Side-chain changes in a minibinder designed against a phage tail assembly protein

The target is a phage tail assembly protein, or possibly one domain of it, with this sequence: MTDRIHYSLQYPYALGSGEMLNRVTLSRLKVSDIKAVRRLSENANDWDSLLIARMTGLIPEDIDSMDLVDYQQLQGHFRQFAGLDALAEGAASGAGAVGEMVPLAAE

The site consists of a helical surface, where hydrophobic side chains lie among charged ones, and a loop near the C-terminus. The binder has 88 residues and meets this site with two helices and four strands. Its starting sequence is: MEELIKELIKLVDSSSESIDDLIRDVIDIVREYARREGAAKSASLVYEREGDNANFAFIAKGMILYFMILRDSKGEYIFFAMLMPFSQ

Modelled complex:
């Protein structure tokens, strides 16, 4: 039922169409969305914005015009959908119960 | 970290291993990268597997690399990653 989230932009802006964007609706992503992003570009630097475009239904050019603060909030929503935020806490502090810590130093 | 991502893409996109063996290979690549970059003592890697999928967070050199291994319905693996600045 609830597969959409609404996010009101802190900095509304005009899309290429001339339409004013005040709020985005975020769709939950599927494996097929990841596959589509991978097909559109071999450059991992492009994957982030392409994924956000799919999540919001906006074209990449309109994503590029978004205020950085709003863009970063959308990235956060993706990480939340994917469970990545809790994993990052574990990596940063070692105190979290989520995930398995990997020793990287060798003797 | 762009070099690390390229190595991981090559590994995951062509893999036919079990998810357990693939995770081991990923960890080996990250560990060697951290060693080469002089970051082995300061870097952090955490992962969580669910079924044939796995999520990773790698923190090094003021950056965090989130990446994932996804297995599709045909049994093929897909690599995805996001790199961003990290601050506590």
């Amino acid at each position: 039922m609830t597969d959409r989230i609404h996010y009101s932009l802190q900095y509304p802006y005009a899309l290429g169409s001339g339409e004013m964007l005040n709020r985005v609706t975020l769709s939950r992503l599927k494996v097929s969305d990841i596959k589509a992003v991978r097909r559109l570009s071999e450059n991992a630097n492009d994957w982030d914005s392409l994924l956000i475009a799919r999540m919001t239904g906006l074209i990449p050019e309109d994503i590029d015009s978004m205020d950085l603060v709003d863009y970063q909030q959308l990235q956060g929503h993706f990480r939340q959908f994917a469970g990545l935020d809790a994993l990052a806490e574990g990596a940063a502090s070692g105190a979290g119960a989520v995930g398995e810590m990997v020793p990287l130093a060798a003797e | 970290m762009e070099e690390l991502i390229k190595e991981l893409i090559k590994l995951v996109d062509s893999s036919s291993e079990s998810i357990d063996d693939l995770i081991r290979d990923v960890i080996d690549i990250v560990r060697e990268y951290a060693r080469r970059e002089g970051a082995a003592k300061s870097a952090s890697l955490v992962y969580e597997r669910e079924g044939d999928n796995a999520n990773f967070a790698f923190i090094a050199k003021g950056m965090i690399l989130y990446f994932m291994i996804l297995r599709d319905s045909k049994g093929e693996y897909i690599f995805f990653a996001m790199l961003m600045p990290f601050s506590q």

All structures and shifts in binding described here are computational predictions, and none has been measured. Each mutant is made from the running best, initially the starting design, and is compared with it. Changes are always in the binder.

The first mutant is Val46→Arg/Leu70→Phe/Glu76→Lys. Val46, on the first strand, lies against target Leu87, Ala91 and Gly99 through Met101; Leu70, on the third, touches target Ile34; Glu76 has no lasting contact. The predicted interface after these changes is plausibly less stable. Arg46 adds hydrogen bonds to the target backbone at Gly90 and Gly99, and Phe70 reaches target Val31. These gains do not explain the decline, although the larger side chains may fit less comfortably.

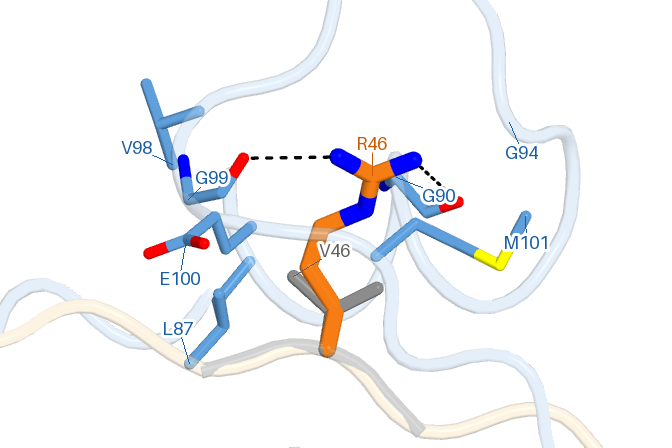
Val46→Arg near target Leu87, Gly90 and Gly99, with the old side chain gray, the new one orange and target residues blue. Only one of the repeated predictions is pictured each time, with dashes for its possible hydrogen bonds; the discussion ignores those that don't recur across predictions.

Ala40→Tyr/Leu45→Ile alters a loop residue touching target Ala105 and a first-strand residue that pairs its backbone with target Val102 while resting against Val102 and Leu104. Here the changes keep predicted binding about steady, and the starting design is retained. Both new residues preserve those contacts, which suggests that another aliphatic side chain can serve at position 45.

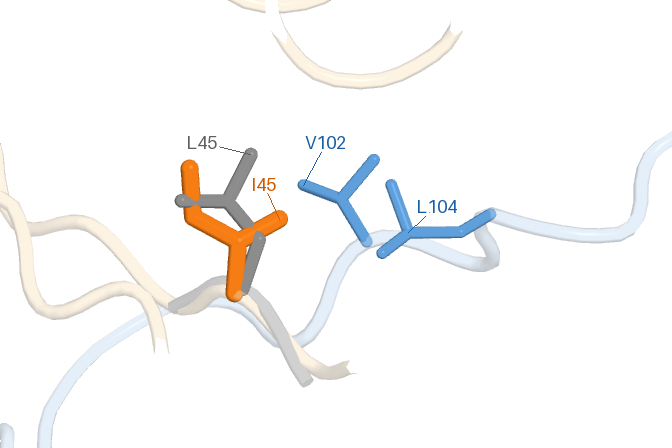
Leu45→Ile beside target Val102 and Leu104.

Val46→Ala/Ile78→Val shortens the valine between the target's helix and loop, along with a fourth-strand residue lying against target Lys35. With these changes, computed affinity will probably increase, and the mutant becomes the running best. Ala46 keeps only target Leu87 and Ala91, Val78 still meets Lys35, and binder Ala57 gains target Ala88. Less bulk may let the strands settle closer, though neither change can be credited alone.

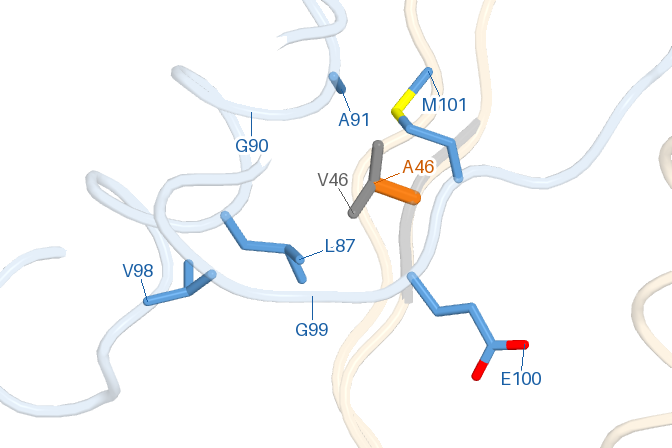
Val46→Ala among target Leu87, Ala91 and Met101.

Phe80→Ile/Met82→Ile concerns the fourth strand, where Phe80 sits among target Ile34, Trp47, Leu51 and Phe78, and Met82 touches target Gln75 and Phe78. The modelled interaction with the target suffers. Ile80 exchanges target Phe78 for Arg38, while Ile82 trades Gln75 for Asp48 and Leu51. Contact persists, but short, branched side chains may fill this largely hydrophobic patch less well.

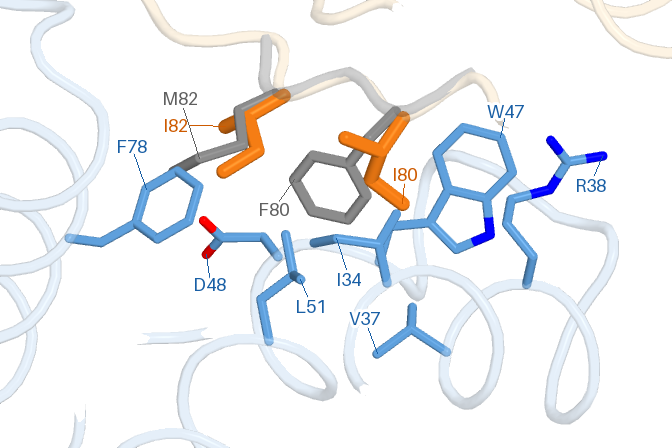
Phe80→Ile/Met82→Ile facing target Ile34, Trp47, Leu51 and Phe78.

Lys41→Glu/Lys74→Glu/Met84→His replaces two loop lysines with little or no target contact and a fourth-strand methionine lying against target Gln75 and Arg79. All told, this mutant is predicted to bind more strongly, and all three changes are carried forward. His84 keeps both neighbours and now hydrogen bonds to each. That polar match is a likely reason, though the binder's more negative charge could also contribute.

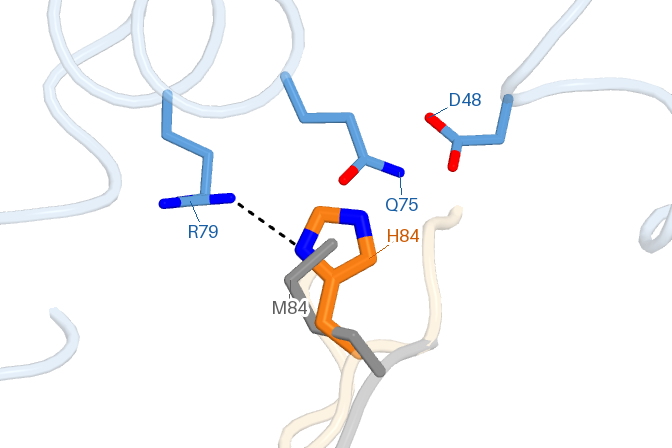
Met84→His beside target Asp48, Gln75 and Arg79.

In Asp13→Lys/Ile27→Leu/Asp72→Asn, the original aspartates, on the first helix and third strand, form salt bridges with target Arg38 and Lys35 respectively, and Ile27, on the second helix, touches target Val102. For predicted binding, the combination is severely detrimental. Leu27 keeps its contact, but Lys13 only grazes target Glu42, and Asn72 meets Lys35 without pairing charges. Losing both salt bridges probably accounts for much of the cost.

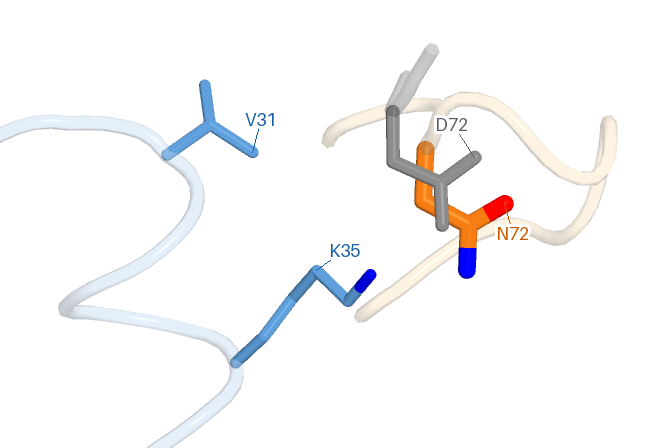
Asp72→Asn near target Val31 and Lys35.

Tyr66→Val/Phe79→Asp replaces two aromatic residues. Tyr66, on the third strand, spans target Arg79, Leu84 and Ala88; Phe79, on the fourth, rests on target Trp47 and bonds through its backbone to Arg38. The modelled interface is plausibly far less stable. Val66 no longer reaches Ala88, and Asp79 gives up Trp47 while gaining a salt bridge to Arg38. The new charge pair apparently cannot repay the lost aromatic packing.

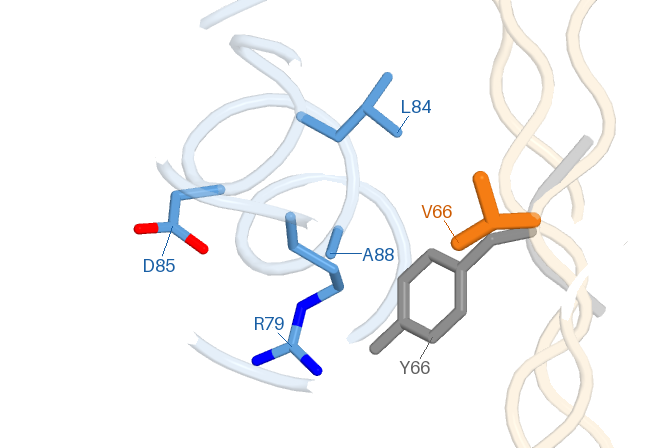
Tyr66→Val against target Arg79, Leu84 and Ala88.

Ile27→Phe/Phe79→Glu revisits the residues that touch target Val102 and Trp47. Here the changes sharply lower predicted binding. No reliable arrangement of the complex emerges, so there are no new contacts to interpret. An acid at binder position 79 again accompanies a large loss, although the bulk of Phe27 may also matter.

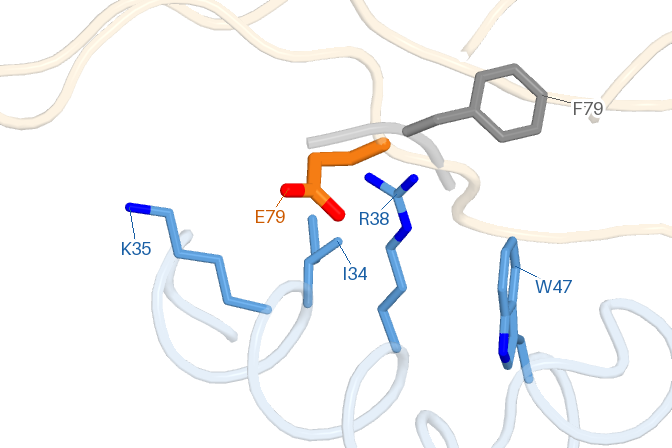
Phe79→Glu with target Lys35, Arg38 and Trp47.

The next mutant is Arg31→Ser/Phe80→Ile. Arg31, on the second helix, hydrogen bonds to the backbone of target Pro103 and lies along Leu104, while Phe80 now contacts target Ile34, Val37, Trp47 and Leu51. Computed affinity will probably decrease. Ser31 loses the hydrogen bond and scarcely reaches Leu104, and Ile80 gains target Arg38 but loses Val37 and Leu51. Both replacements may simply be too short.

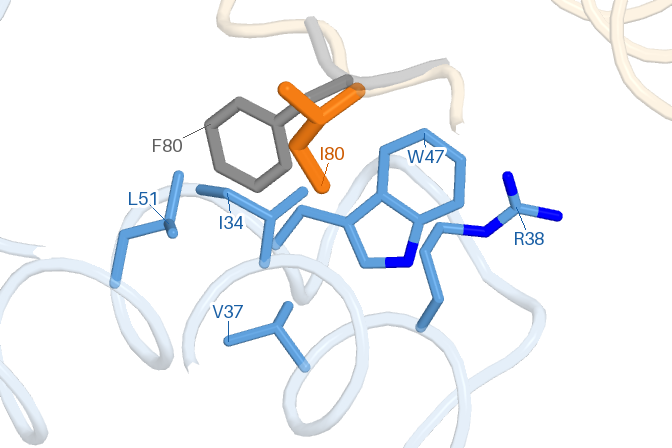
Phe80→Ile among target Ile34, Val37, Trp47 and Leu51.

Ala40→Tyr/Leu45→Gln/Phe56→Met changes the alanine beside target Ala105, the leucine paired with target Val102, and a second-strand residue that brushes target Leu84 and Leu87. The predicted interaction suffers. The binder shifts: Gln45 loses the backbone pairing, Tyr40 bonds to the backbone of target Gly99, and binder Ile27 and Arg31 release the target loop. Met56 remains peripheral. Since Tyr40 is tolerated alongside Ile45, the polar glutamine is the likelier cause, though it is not isolated.

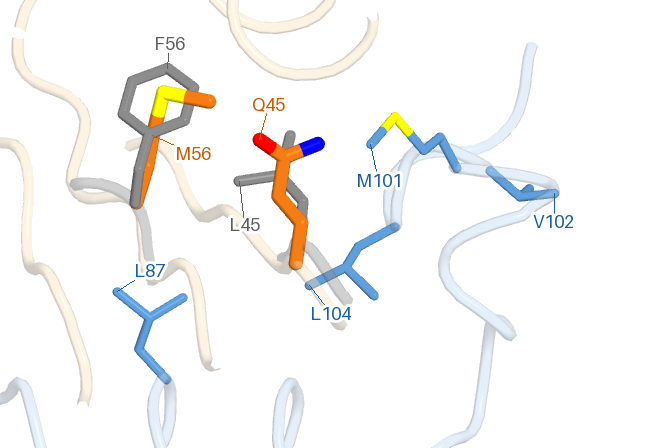
Leu45→Gln/Phe56→Met with target Leu87, Met101, Val102 and Leu104.

In Glu41→Gln/Leu70→Ala, the loop glutamate hardly meets target Ala105, whereas the leucine covers target Val31 and Ile34. All told, the mutant is expected to bind much more weakly. Gln41 stays marginal, and Ala70 keeps only Val31. Binder Val78 picks up the contact with Ile34, but seemingly cannot replace the leucine's hydrophobic bulk.

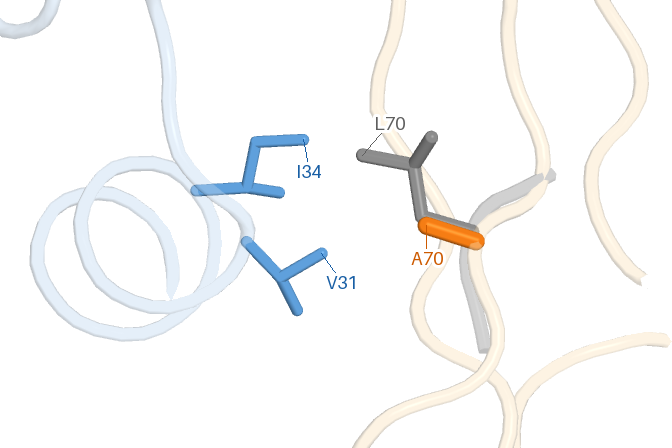
Leu70→Ala beside target Val31 and Ile34.

Ser44→Asn/Leu70→Asp changes that same leucine and a first-strand serine that hydrogen bonds to the backbone of target Ala91. For modelled binding, the pair is strongly detrimental. Asn44 touches Ala91 without the bond, and Asp70 loses target Ile34. Placing a carboxylate against a hydrophobic surface is probably costly, because it sheds water without finding a polar partner.

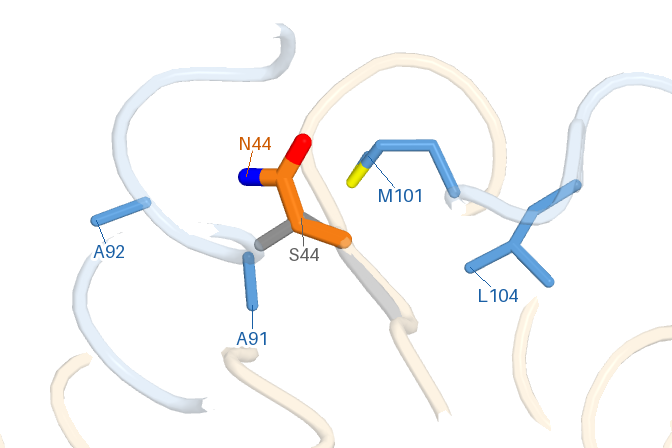
Ser44→Asn near target Ala91, Ala92 and Met101.

Ala39→Val/His84→Gln involves a loop residue with no persistent target contact and the histidine bonded to target Gln75 and Arg79. The predicted interface after these changes is plausibly more stable, and this mutant becomes the running best. Gln84 hydrogen bonds to target Asp48 and Arg79, and binder Met82 also gains Asp48. An amide both donates and accepts hydrogen bonds, which may suit these oppositely charged neighbours. Val39 still makes no lasting contact, but an indirect contribution remains possible.

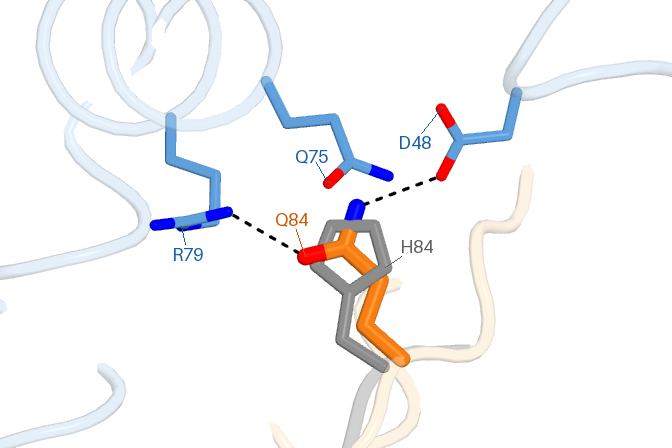
His84→Gln among target Asp48, Gln75 and Arg79.

Tyr66→Asn/Phe80→Pro replaces the ring lying across target Arg79, Leu84 and Ala88 and the ring seated in the patch around target Trp47. Here the changes greatly lower predicted binding. The binder cannot be placed with confidence, so contacts offer no explanation. Loss of both rings is a reasonable suspect, and proline, lacking a backbone amide hydrogen, may also disrupt the fourth strand.

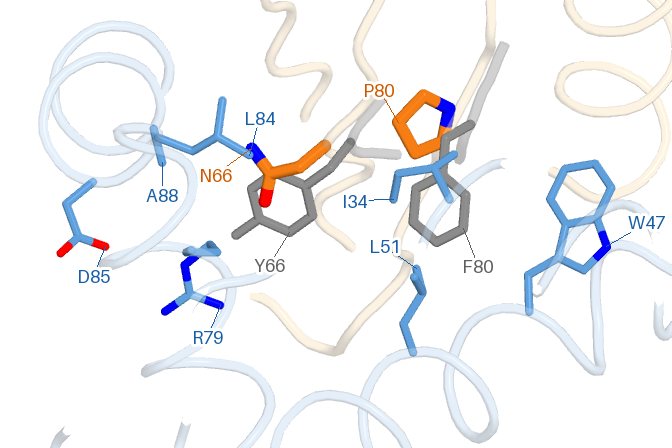
Tyr66→Asn/Phe80→Pro with target Ile34, Trp47, Arg79 and Leu84.

In Asn55→Asp/Met82→Lys, the second-strand asparagine bonds to the backbone of target Ala82 and touches Leu84, while the methionine meets target Asp48 and Phe78. Computed affinity will probably decrease substantially. Asp55 loses its hydrogen bond. Lys82 forms a salt bridge with Asp48, but leaves Phe78 and sits near target Arg79, and binder Gln84 loses its bond to Asp48. Repulsion between the positive charges, together with these losses, likely outweighs the new bridge.

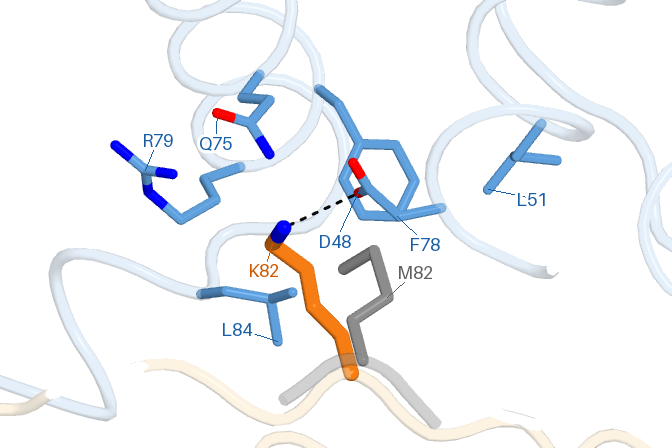
Met82→Lys near target Asp48, Phe78 and Arg79.

Ser44→Arg/Glu48→Lys changes the serine bonded to target Ala91 and a first-strand glutamate that skims target Leu87, Val98 and Gly99. The predicted interaction is essentially unaffected, and the running best stands. Arg44 rests against Ala91 without the hydrogen bond, and Lys48 contacts Gly99. The serine's bond thus appears dispensable, which points to Asp70 as the main liability in Ser44→Asn/Leu70→Asp.

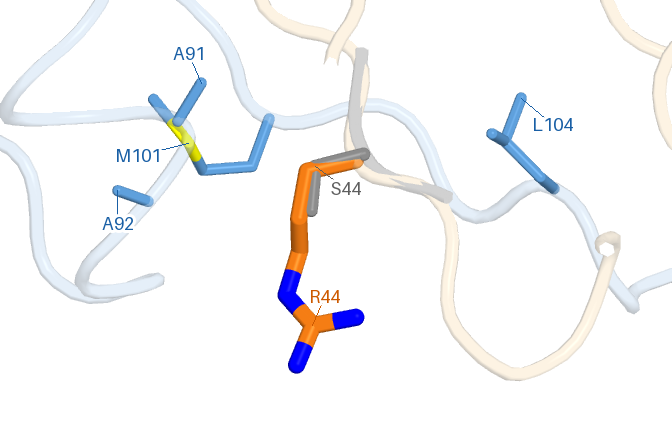
Ser44→Arg beside target Ala91, Met101 and Leu104.

The best design overall carries Ala39→Val/Lys41→Glu/Val46→Ala/Lys74→Glu/Ile78→Val/Met84→Gln. It is predicted to bind far better than the starting design, and its interface is modelled with confidence. Its sequence is: MEELIKELIKLVDSSSESIDDLIRDVIDIVREYARREGVAESASLAYEREGDNANFAFIAKGMILYFMILRDSEGEYVFFAMLQPFSQ

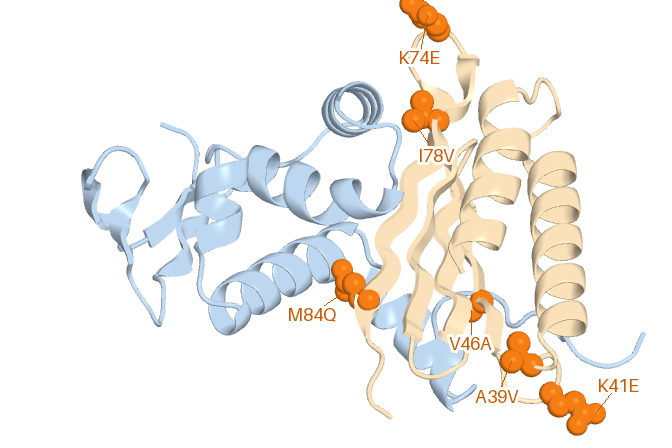
The final complex, with the target pale blue, the binder pale orange and side chains that differ from the start as orange spheres.

The predictions favor a binder whose strands lay substantial hydrophobic side chains on the target's helices. These are aromatic rings at binder positions 79 and 80 around target Trp47, tyrosine at 66 over target Leu84 and Ala88, leucine at 70 against target Ile34, and methionine at 82 against target Phe78. Around them, the preferred polar residues are aspartates at 13 and 72 for target Arg38 and Lys35, asparagine at 55 for the target backbone, and glutamine at 84 between target Asp48 and Arg79. The target's loop is best held by backbone pairing with the first strand, supported by leucine or isoleucine at binder position 45, a small residue at 46 and arginine at 31, while positions 44 and 48 appear more permissive.

Because the changes come in groups, these individual preferences remain inferences. With that caution, the predictions argue against shrinking the aromatic residues, placing acids at binder positions 70 or 79, introducing a polar residue at 45, proline at 80 or lysine at 82, and giving up hydrophobic packing to gain a salt bridge.